Researcher: The binder covers a surface of beta strands and nearby loops on pyridoxamine 5'-phosphate oxidase from Micromonosporaceae.

The target sequence is: MSISLVEIARTLATGHVLGVVHVNGHRGRLRVRHATPADGAPLLLTRSTGTLAAALVPPPGECDTAVVLSVDGHRPDLPGRLWLSGWAEPLAGEAARAAALEYAAVNPTEDLLGVGRGHALYRVEVGEVRLAFGSSLVELDVDEFRAASPIAFDHSMMG

The starting binder is: MSKERLKSLKKFGEEFVDLMLDEFGDEFEELRRRGDDDAEERLKEQIKEEAEETARKMEERYMERWEKRKKKKR

Co-folded model of the target and the binder:
């Protein structure tokens, strides 16, 4: 069985490990819950009244915010470090409800019931994918990342 | 297209280089412990190149997305 780098990246992007997001215009590291559904567009979940939600308010005249999502696996079954750079768009109404279902299919949490009422979802339009794995730091193709599947643990190699 | 937004994005890209270098702190310490100055310098340059390329692509995508919004409003 052969595991590709894009599969490793998609596995890191599942949200099983808490992410760190770096937000344009905000100093510091902000922890974030996330999930990447089958369509390959990462979703960010946070409380509506928290620091991250405030940081993700788009600048005047813009519809999204520049971000880098960083995920460090630290585990034998989730090795490597992933950086996803792109733009986080706040979701509302029907789009938010649909995204919550997509999020739940990958990384369920009861807080998804509060989307629109105390919790907020953001969709990231990914522009670049970078992975540190082993001694390599590489850029992966965005379309391949979006099309790849995360590794299923009952069929994956540990470690 | 906002010139202030583009300026902010350029600064974000510069900050991203530093952020990536910081995230490789353990690797840098290991290379220093081994006394392998050439490998340390190569890693620094690789990280800088990758981060700077990310910054350039983010700016490019911003301009593309701005052009699409203009056409959509028309």
């Amino acid at each position: 069985m052969s595991i590709s780098l894009v599969e490793i990246a998609r596995t890191l992007a599942t949200g099983h490990v808490l992410g760190v997001v770096h937000v344009n215009g905000h100093r510091g590291r902000l922890r974030v819950r996330h999930a990447t559904p089958a369509d390959g567009a990462p979703l960010l979940l946070t409380r509506s009244t928290g620091t991250l939600a405030a940081a993700l308010v788009p600048p005047p005249g813009e519809c999204d915010t520049a971000v880098v999502l960083s995920v460090d696996g630290h585990r034998p079954d989730l090795p490597g470090r992933l950086w996803l750079s792109g733009w986080a768009e706040p979701l509302a109404g029907e789009a938010a409800r649909a995204a919550a279902l997509e999020y739940a299919a990958v990384n369920p949490t009861e807080d998804l019931l509060g989307v629109g009422r105390g919790h907020a979802l953001y969709r990231v339009e990914v522009g670049e994918v970078r992975l540190a794995f082993g001694s390599s730091l590489v850029e992966l193709d965005v379309d391949e990342f979006r099309a790849a599947s995360p590794i299923a643990f009952d069929h994956s190699m540990m470690g | 297209m906002s010139k202030e937004r583009l300026k902010s994005l350029k600064k974000f890209g510069e900050e991203f280089v530093d952020l990536m270098l910081d995230e490789f702190g353990d690797e840098f310490e290991e290379l220093r412990r081994r006394g392998d100055d050439d490998a340390e310098e190569r890693l620094k340059e690789q990280i800088k190149e990758e981060a700077e390329e990310t910054a350039r692509k983010m700016e490019e995508r911003y301009m593309e997305r701005w052009e699409k919004r203009k056409k959509k409003k028309r």

Modeller: Two binder helices lie across that surface, which mixes hydrophobic side chains, such as V68, W83, W87 and L137, with charged ones, such as E62, R81, R130 and E139. All structures and binding changes here are computed predictions, not laboratory measurements.

Researcher: Each candidate is compared with the working design, the best so far. What does E23R, in the binder's first helix, do?

Modeller: It is predicted to impair binding severely. The glutamate hydrogen-bonds to the target's H22 and W83 and rests against the W83 ring. Arginine gives those contacts up, and although it forms a salt bridge with target D72, it also brings its positive charge near target R29. The new ion pair probably cannot repay those costs.

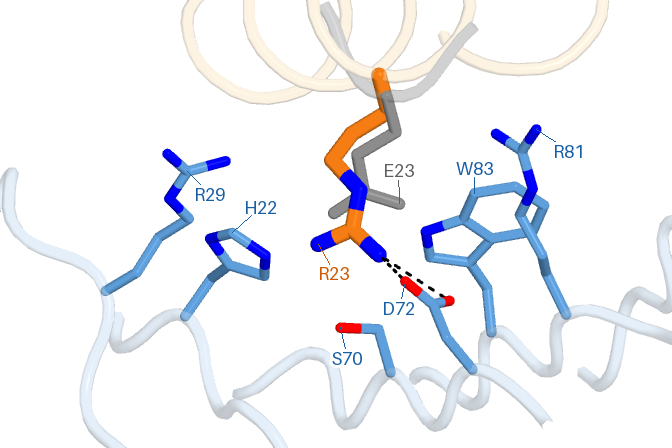
E23R near target H22, R29, D72 and W83, with the old side chain gray, the new one orange and target residues blue. Dashes in these pictures mark polar contacts in a single prediction; the description keeps to bonds found in a majority of the models.

Researcher: And an uncharged ring at the same position, E23F?

Modeller: Predicted binding is reduced. Phenylalanine lies against the target's S70 and R81, but it too leaves W83, and its ring cannot replace the glutamate's side-chain hydrogen bonds. Avoiding the extra positive charge may be why it costs less than arginine.

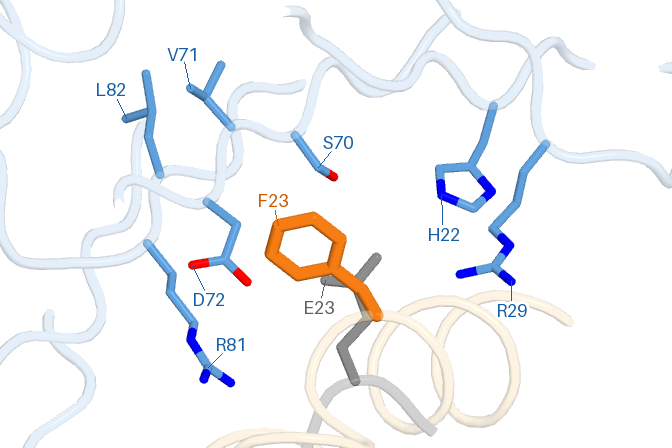
E23F with target H22, S70 and R81.

Researcher: What about M58L, in the second helix?

Modeller: The modelled interface deteriorates. Methionine touches the target's A66, whereas leucine touches W87 instead. Both side chains are hydrophobic, so shape is the likely issue: the shorter, branched leucine may not reach as far as a flexible methionine.

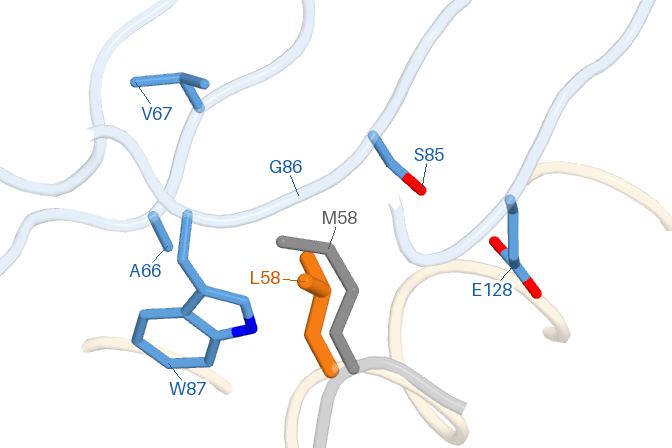
M58L with target A66 and W87.

Researcher: How does S8R, early in the first helix, fare?

Modeller: This candidate is predicted to bind far more weakly. Serine hydrogen-bonds to the target's N24 through both its side chain and its backbone. The arginine version has no reliable placement, so its contacts are unknown, though a long side chain may not fit where a small one approaches so closely.

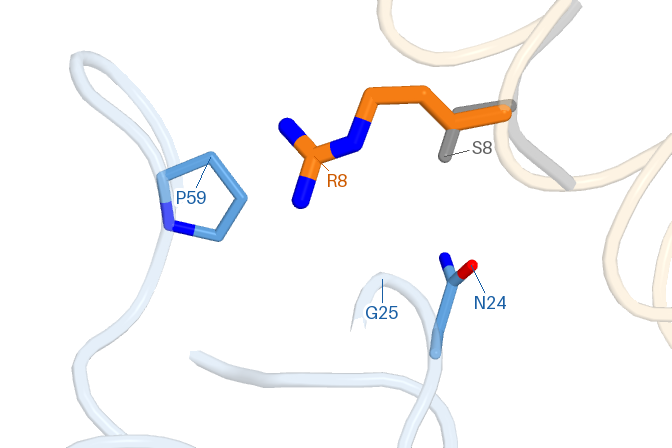
S8R with target N24, G25 and P59.

Researcher: Further along that helix, what happens with M20F?

Modeller: Predicted binding is improved, and this becomes the working design. Methionine touches the target's W83 and L137, while phenylalanine touches only W83. Elsewhere, binder E23 gains a hydrogen bond to target S70, binder F16 leaves W83, and binder E50 loses a backbone hydrogen bond to target R130. A rigid aromatic ring may suit the tryptophan well enough to outweigh the losses.

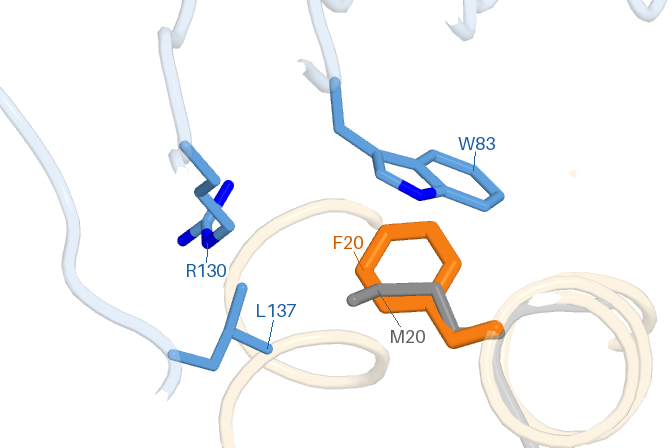
M20F with target W83, R130 and L137.

Researcher: With F20 carried forward, what does the first-helix swap E27R do?

Modeller: It is predicted to diminish binding sharply. Glutamate forms a salt bridge with the target's R81, while arginine only grazes G134 and S135. Reversing the charge removes an ion pair and offers little in its place, which likely explains the drop.

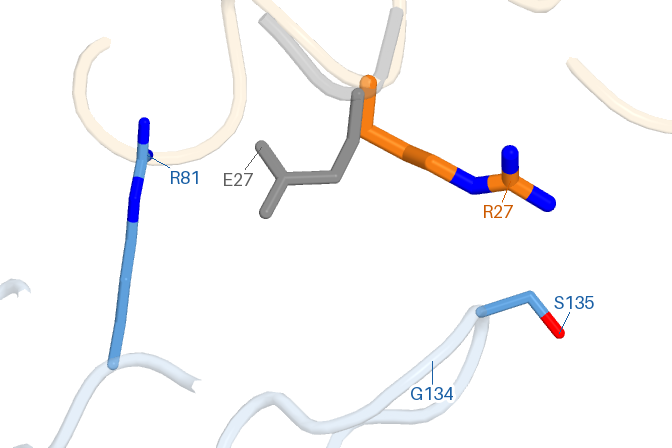
E27R with target R81, G134 and S135.

Researcher: And Y62W, in the second helix?

Modeller: The modelled interface deteriorates greatly. The binder's tyrosine sits against the target's E62 and W87 and hydrogen-bonds to that glutamate. Tryptophan keeps only the W87 contact, suggesting that the tyrosine hydroxyl matters. More distant contacts also disappear, including the hydrogen bond from binder Q46 to the backbone of target L137, so the larger ring may shift the binder.

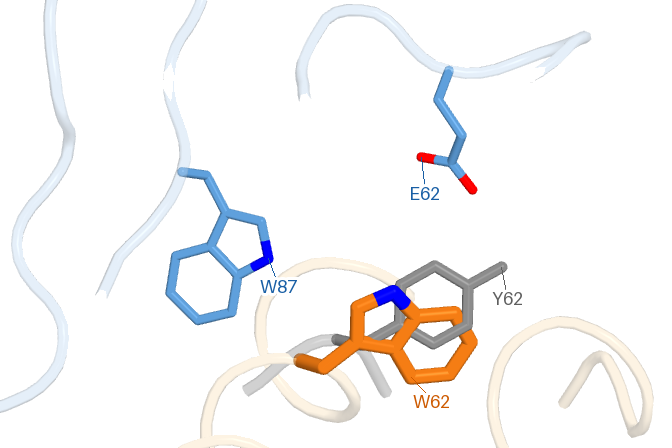
Y62W with target E62 and W87.

Researcher: What comes of L19G, in the first helix?

Modeller: It is predicted to impair binding. Leucine leans on the target's H22, and glycine has no side chain to do so, though its backbone hydrogen-bonds to target R29. The lost packing may be responsible, along with glycine's general tendency to loosen helices.

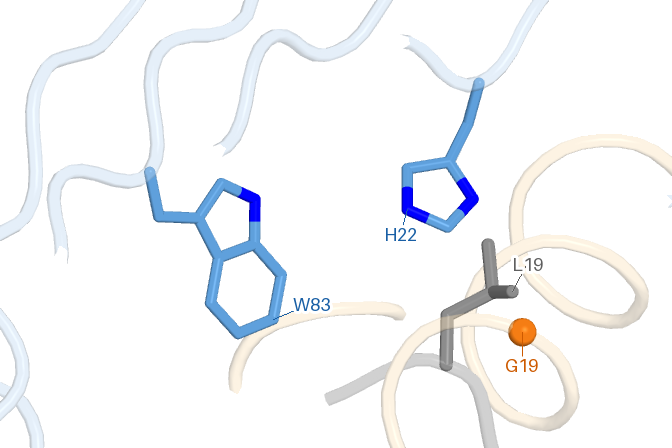
L19G with target H22 and W83.

Researcher: How about F12M, in the same helix?

Modeller: Predicted binding is greatly reduced. Phenylalanine spans two stretches of the target, H22 to N24 and A66 to V68. Methionine retains part of that footprint but misses H22 and V68. This patch seems to need the breadth of a ring as well as hydrophobicity.

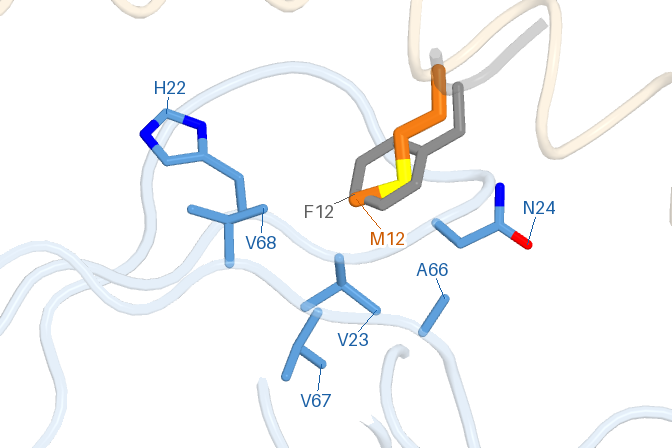
F12M with target H22 to N24 and A66 to V68.

Researcher: What does M58L do now that the working design has F20?

Modeller: The candidate is predicted to bind much more weakly. Here methionine contacts the target's A66, S85 and W87, while leucine contacts G86 and W87. Leucine loses A66 in both backgrounds, which supports the idea that methionine's reach matters.

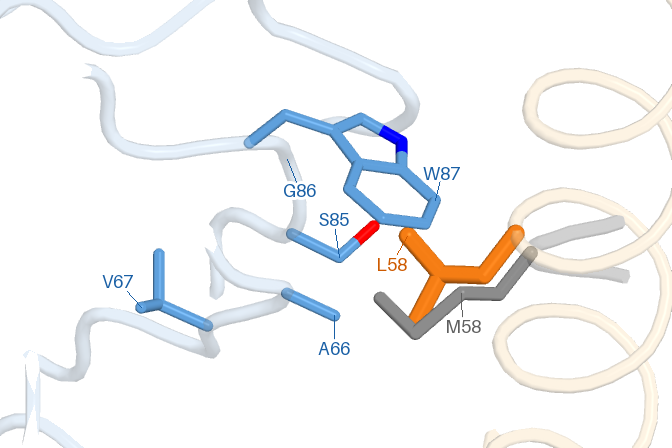
M58L with target A66, S85, G86 and W87.

Researcher: What about E50R, in the second helix?

Modeller: It is predicted to diminish binding greatly. Glutamate lies against the target's R130 and L137 and forms a salt bridge with R130, although it is also near the negative E139. The arginine candidate cannot be placed with confidence. Repulsion from R130 is plausible, but that is an inference from the old contacts alone.

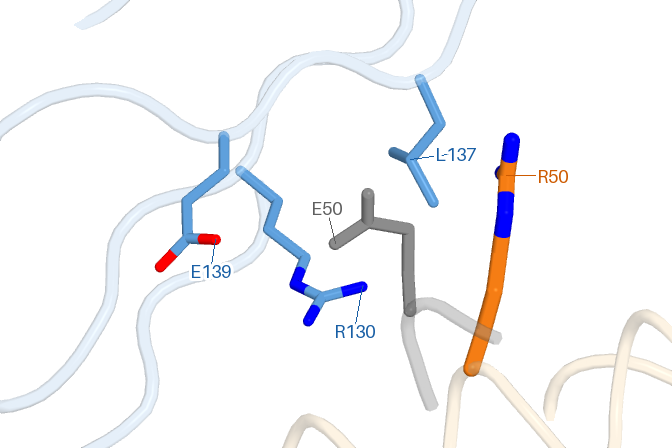
E50R with target R130, L137 and E139.

Researcher: And L43N, earlier in that helix?

Modeller: Predicted binding is sharply reduced. Leucine only brushes the target's S135 and S136, and the asparagine candidate's position is uncertain. The contacts do not explain so large an effect.

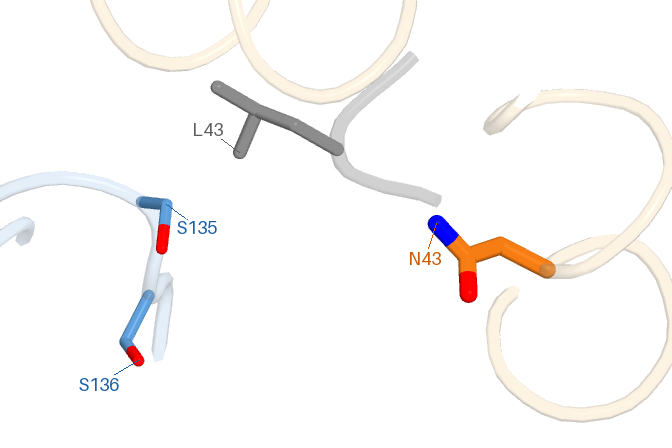
L43N, laid onto the working design's pose, with target S135 and S136.

Researcher: Back in the first helix, how does F16V fare?

Modeller: The modelled interface deteriorates. Phenylalanine presses against the target's V68, which the smaller valine scarcely reaches, probably leaving a gap. Binder K11 also ends up near target R27, putting two positive charges together.

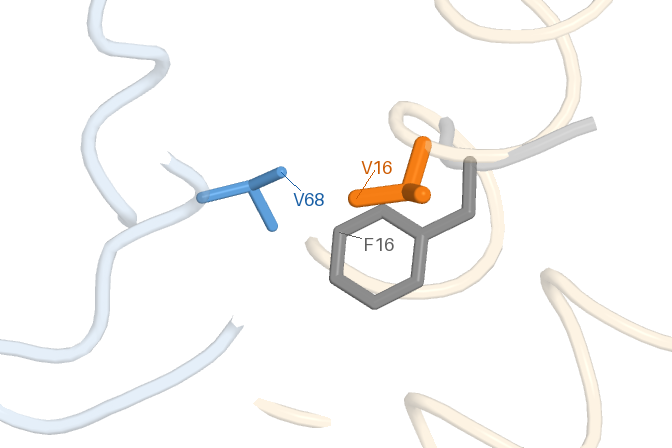
F16V with target V68.

Researcher: What does L43H do?

Modeller: It is predicted to impair binding, though less than asparagine there. Leucine's faint touch on the target's S135 and S136 gives way to no consistent contact. Hydrogen bonds from binder E23 to target S70 and from binder Q46 to the target's L137 backbone also disappear. Since both polar replacements cost something, leucine may help hold the binder's own shape.

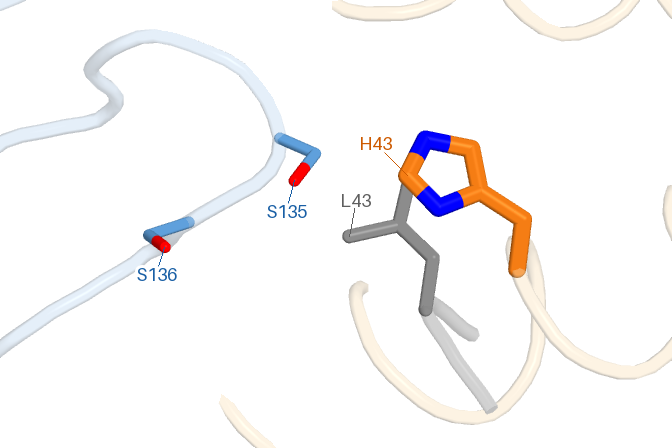
L43H with target S135 and S136.

Researcher: And the swap Y62R?

Modeller: That candidate is predicted to bind far more weakly. It removes the tyrosine that contacts the target's E62 and W87. Arginine could in principle pair with the glutamate, but no dependable pose emerges. Together with the tryptophan result, this suggests a preference for tyrosine's particular ring and hydroxyl.

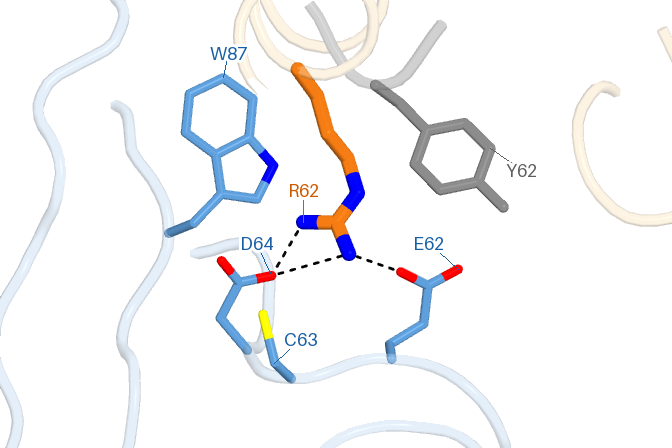
Y62R with target E62, D64 and W87.

Researcher: What happens with E23S?

Modeller: Predicted binding is essentially unchanged, and the working design keeps E23. In this background the glutamate forms salt bridges with the target's R29 and R81, hydrogen-bonds to S70 and touches W83. Serine keeps only the W83 contact, so those polar links appear dispensable here. Arginine and phenylalanine, tested before F20 came in, may therefore suffer more from their bulk and from leaving W83 than from lost hydrogen bonds.

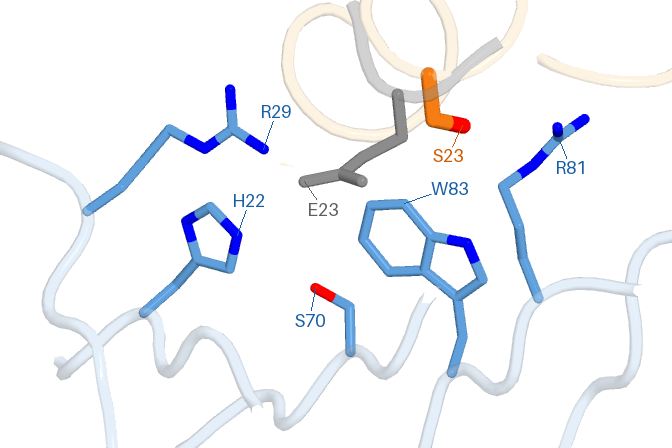
E23S with target R29, S70, R81 and W83.

Researcher: How about E50H?

Modeller: It is predicted to boost binding and joins the working design. Histidine still lies against the target's R130 and L137, exchanging the salt bridge for a hydrogen bond to R130. It adds contact with V138 and a hydrogen bond to the L137 backbone, although binder F24 loses touch with L137. Being mostly neutral, it probably suits a spot where glutamate faces repulsion from target E139 and arginine could face it from R130.

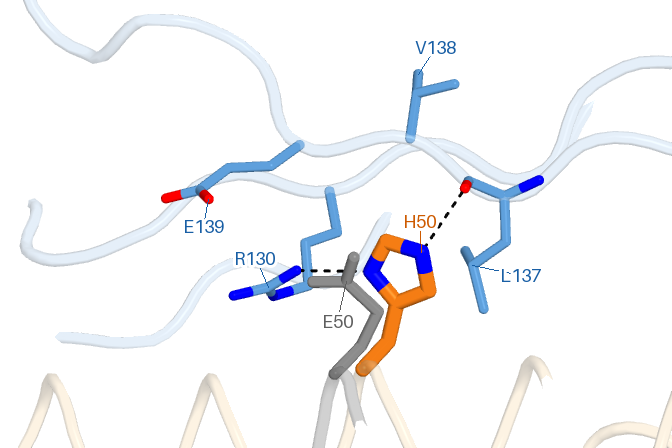
E50H with target R130, L137, V138 and E139.

Researcher: Which design is best overall?

Modeller: The one carrying M20F and E50H, which has a confidently modelled interface and is predicted to bind much more tightly than the start.

Its sequence is: MSKERLKSLKKFGEEFVDLFLDEFGDEFEELRRRGDDDAEERLKEQIKEHAEETARKMEERYMERWEKRKKKKR

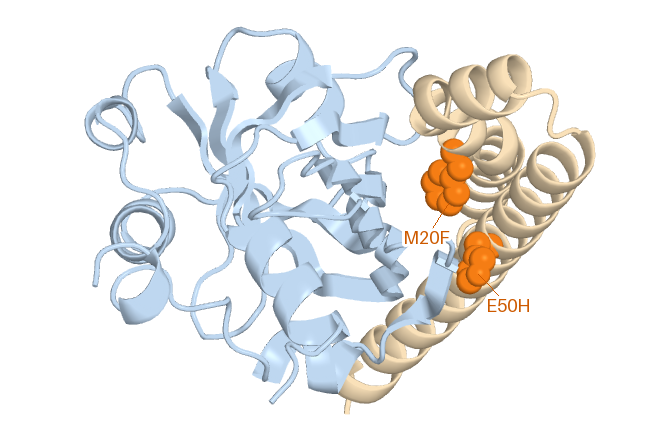
The final complex, with the target pale blue, the binder pale orange and the side chains from M20F and E50H as orange spheres.

Researcher: So what does this target want from a binder?

Modeller: On the first helix, the predictions favor broad hydrophobic side chains: F12 across the target's H22 to N24 and A66 to V68, F16 on V68, L19 on H22 and F20 on W83. Flanking these, they favor a small hydrogen-bonding S8 by target N24 and an acidic E27 by target R81. Binder position 23 accepts glutamate or serine.

On the second helix, they favor histidine at 50 between the target's opposing charges, a flexible M58 reaching target A66, and Y62 bridging target E62 and W87. Binder L43 is worth keeping despite its slight contact.

They argue against arginine at binder positions 8, 23, 27, 50 and 62, bulk at 23, tryptophan at 62, leucine at 58, polar residues at 43, and trimming the hydrophobic side chains at 12, 16 and 19.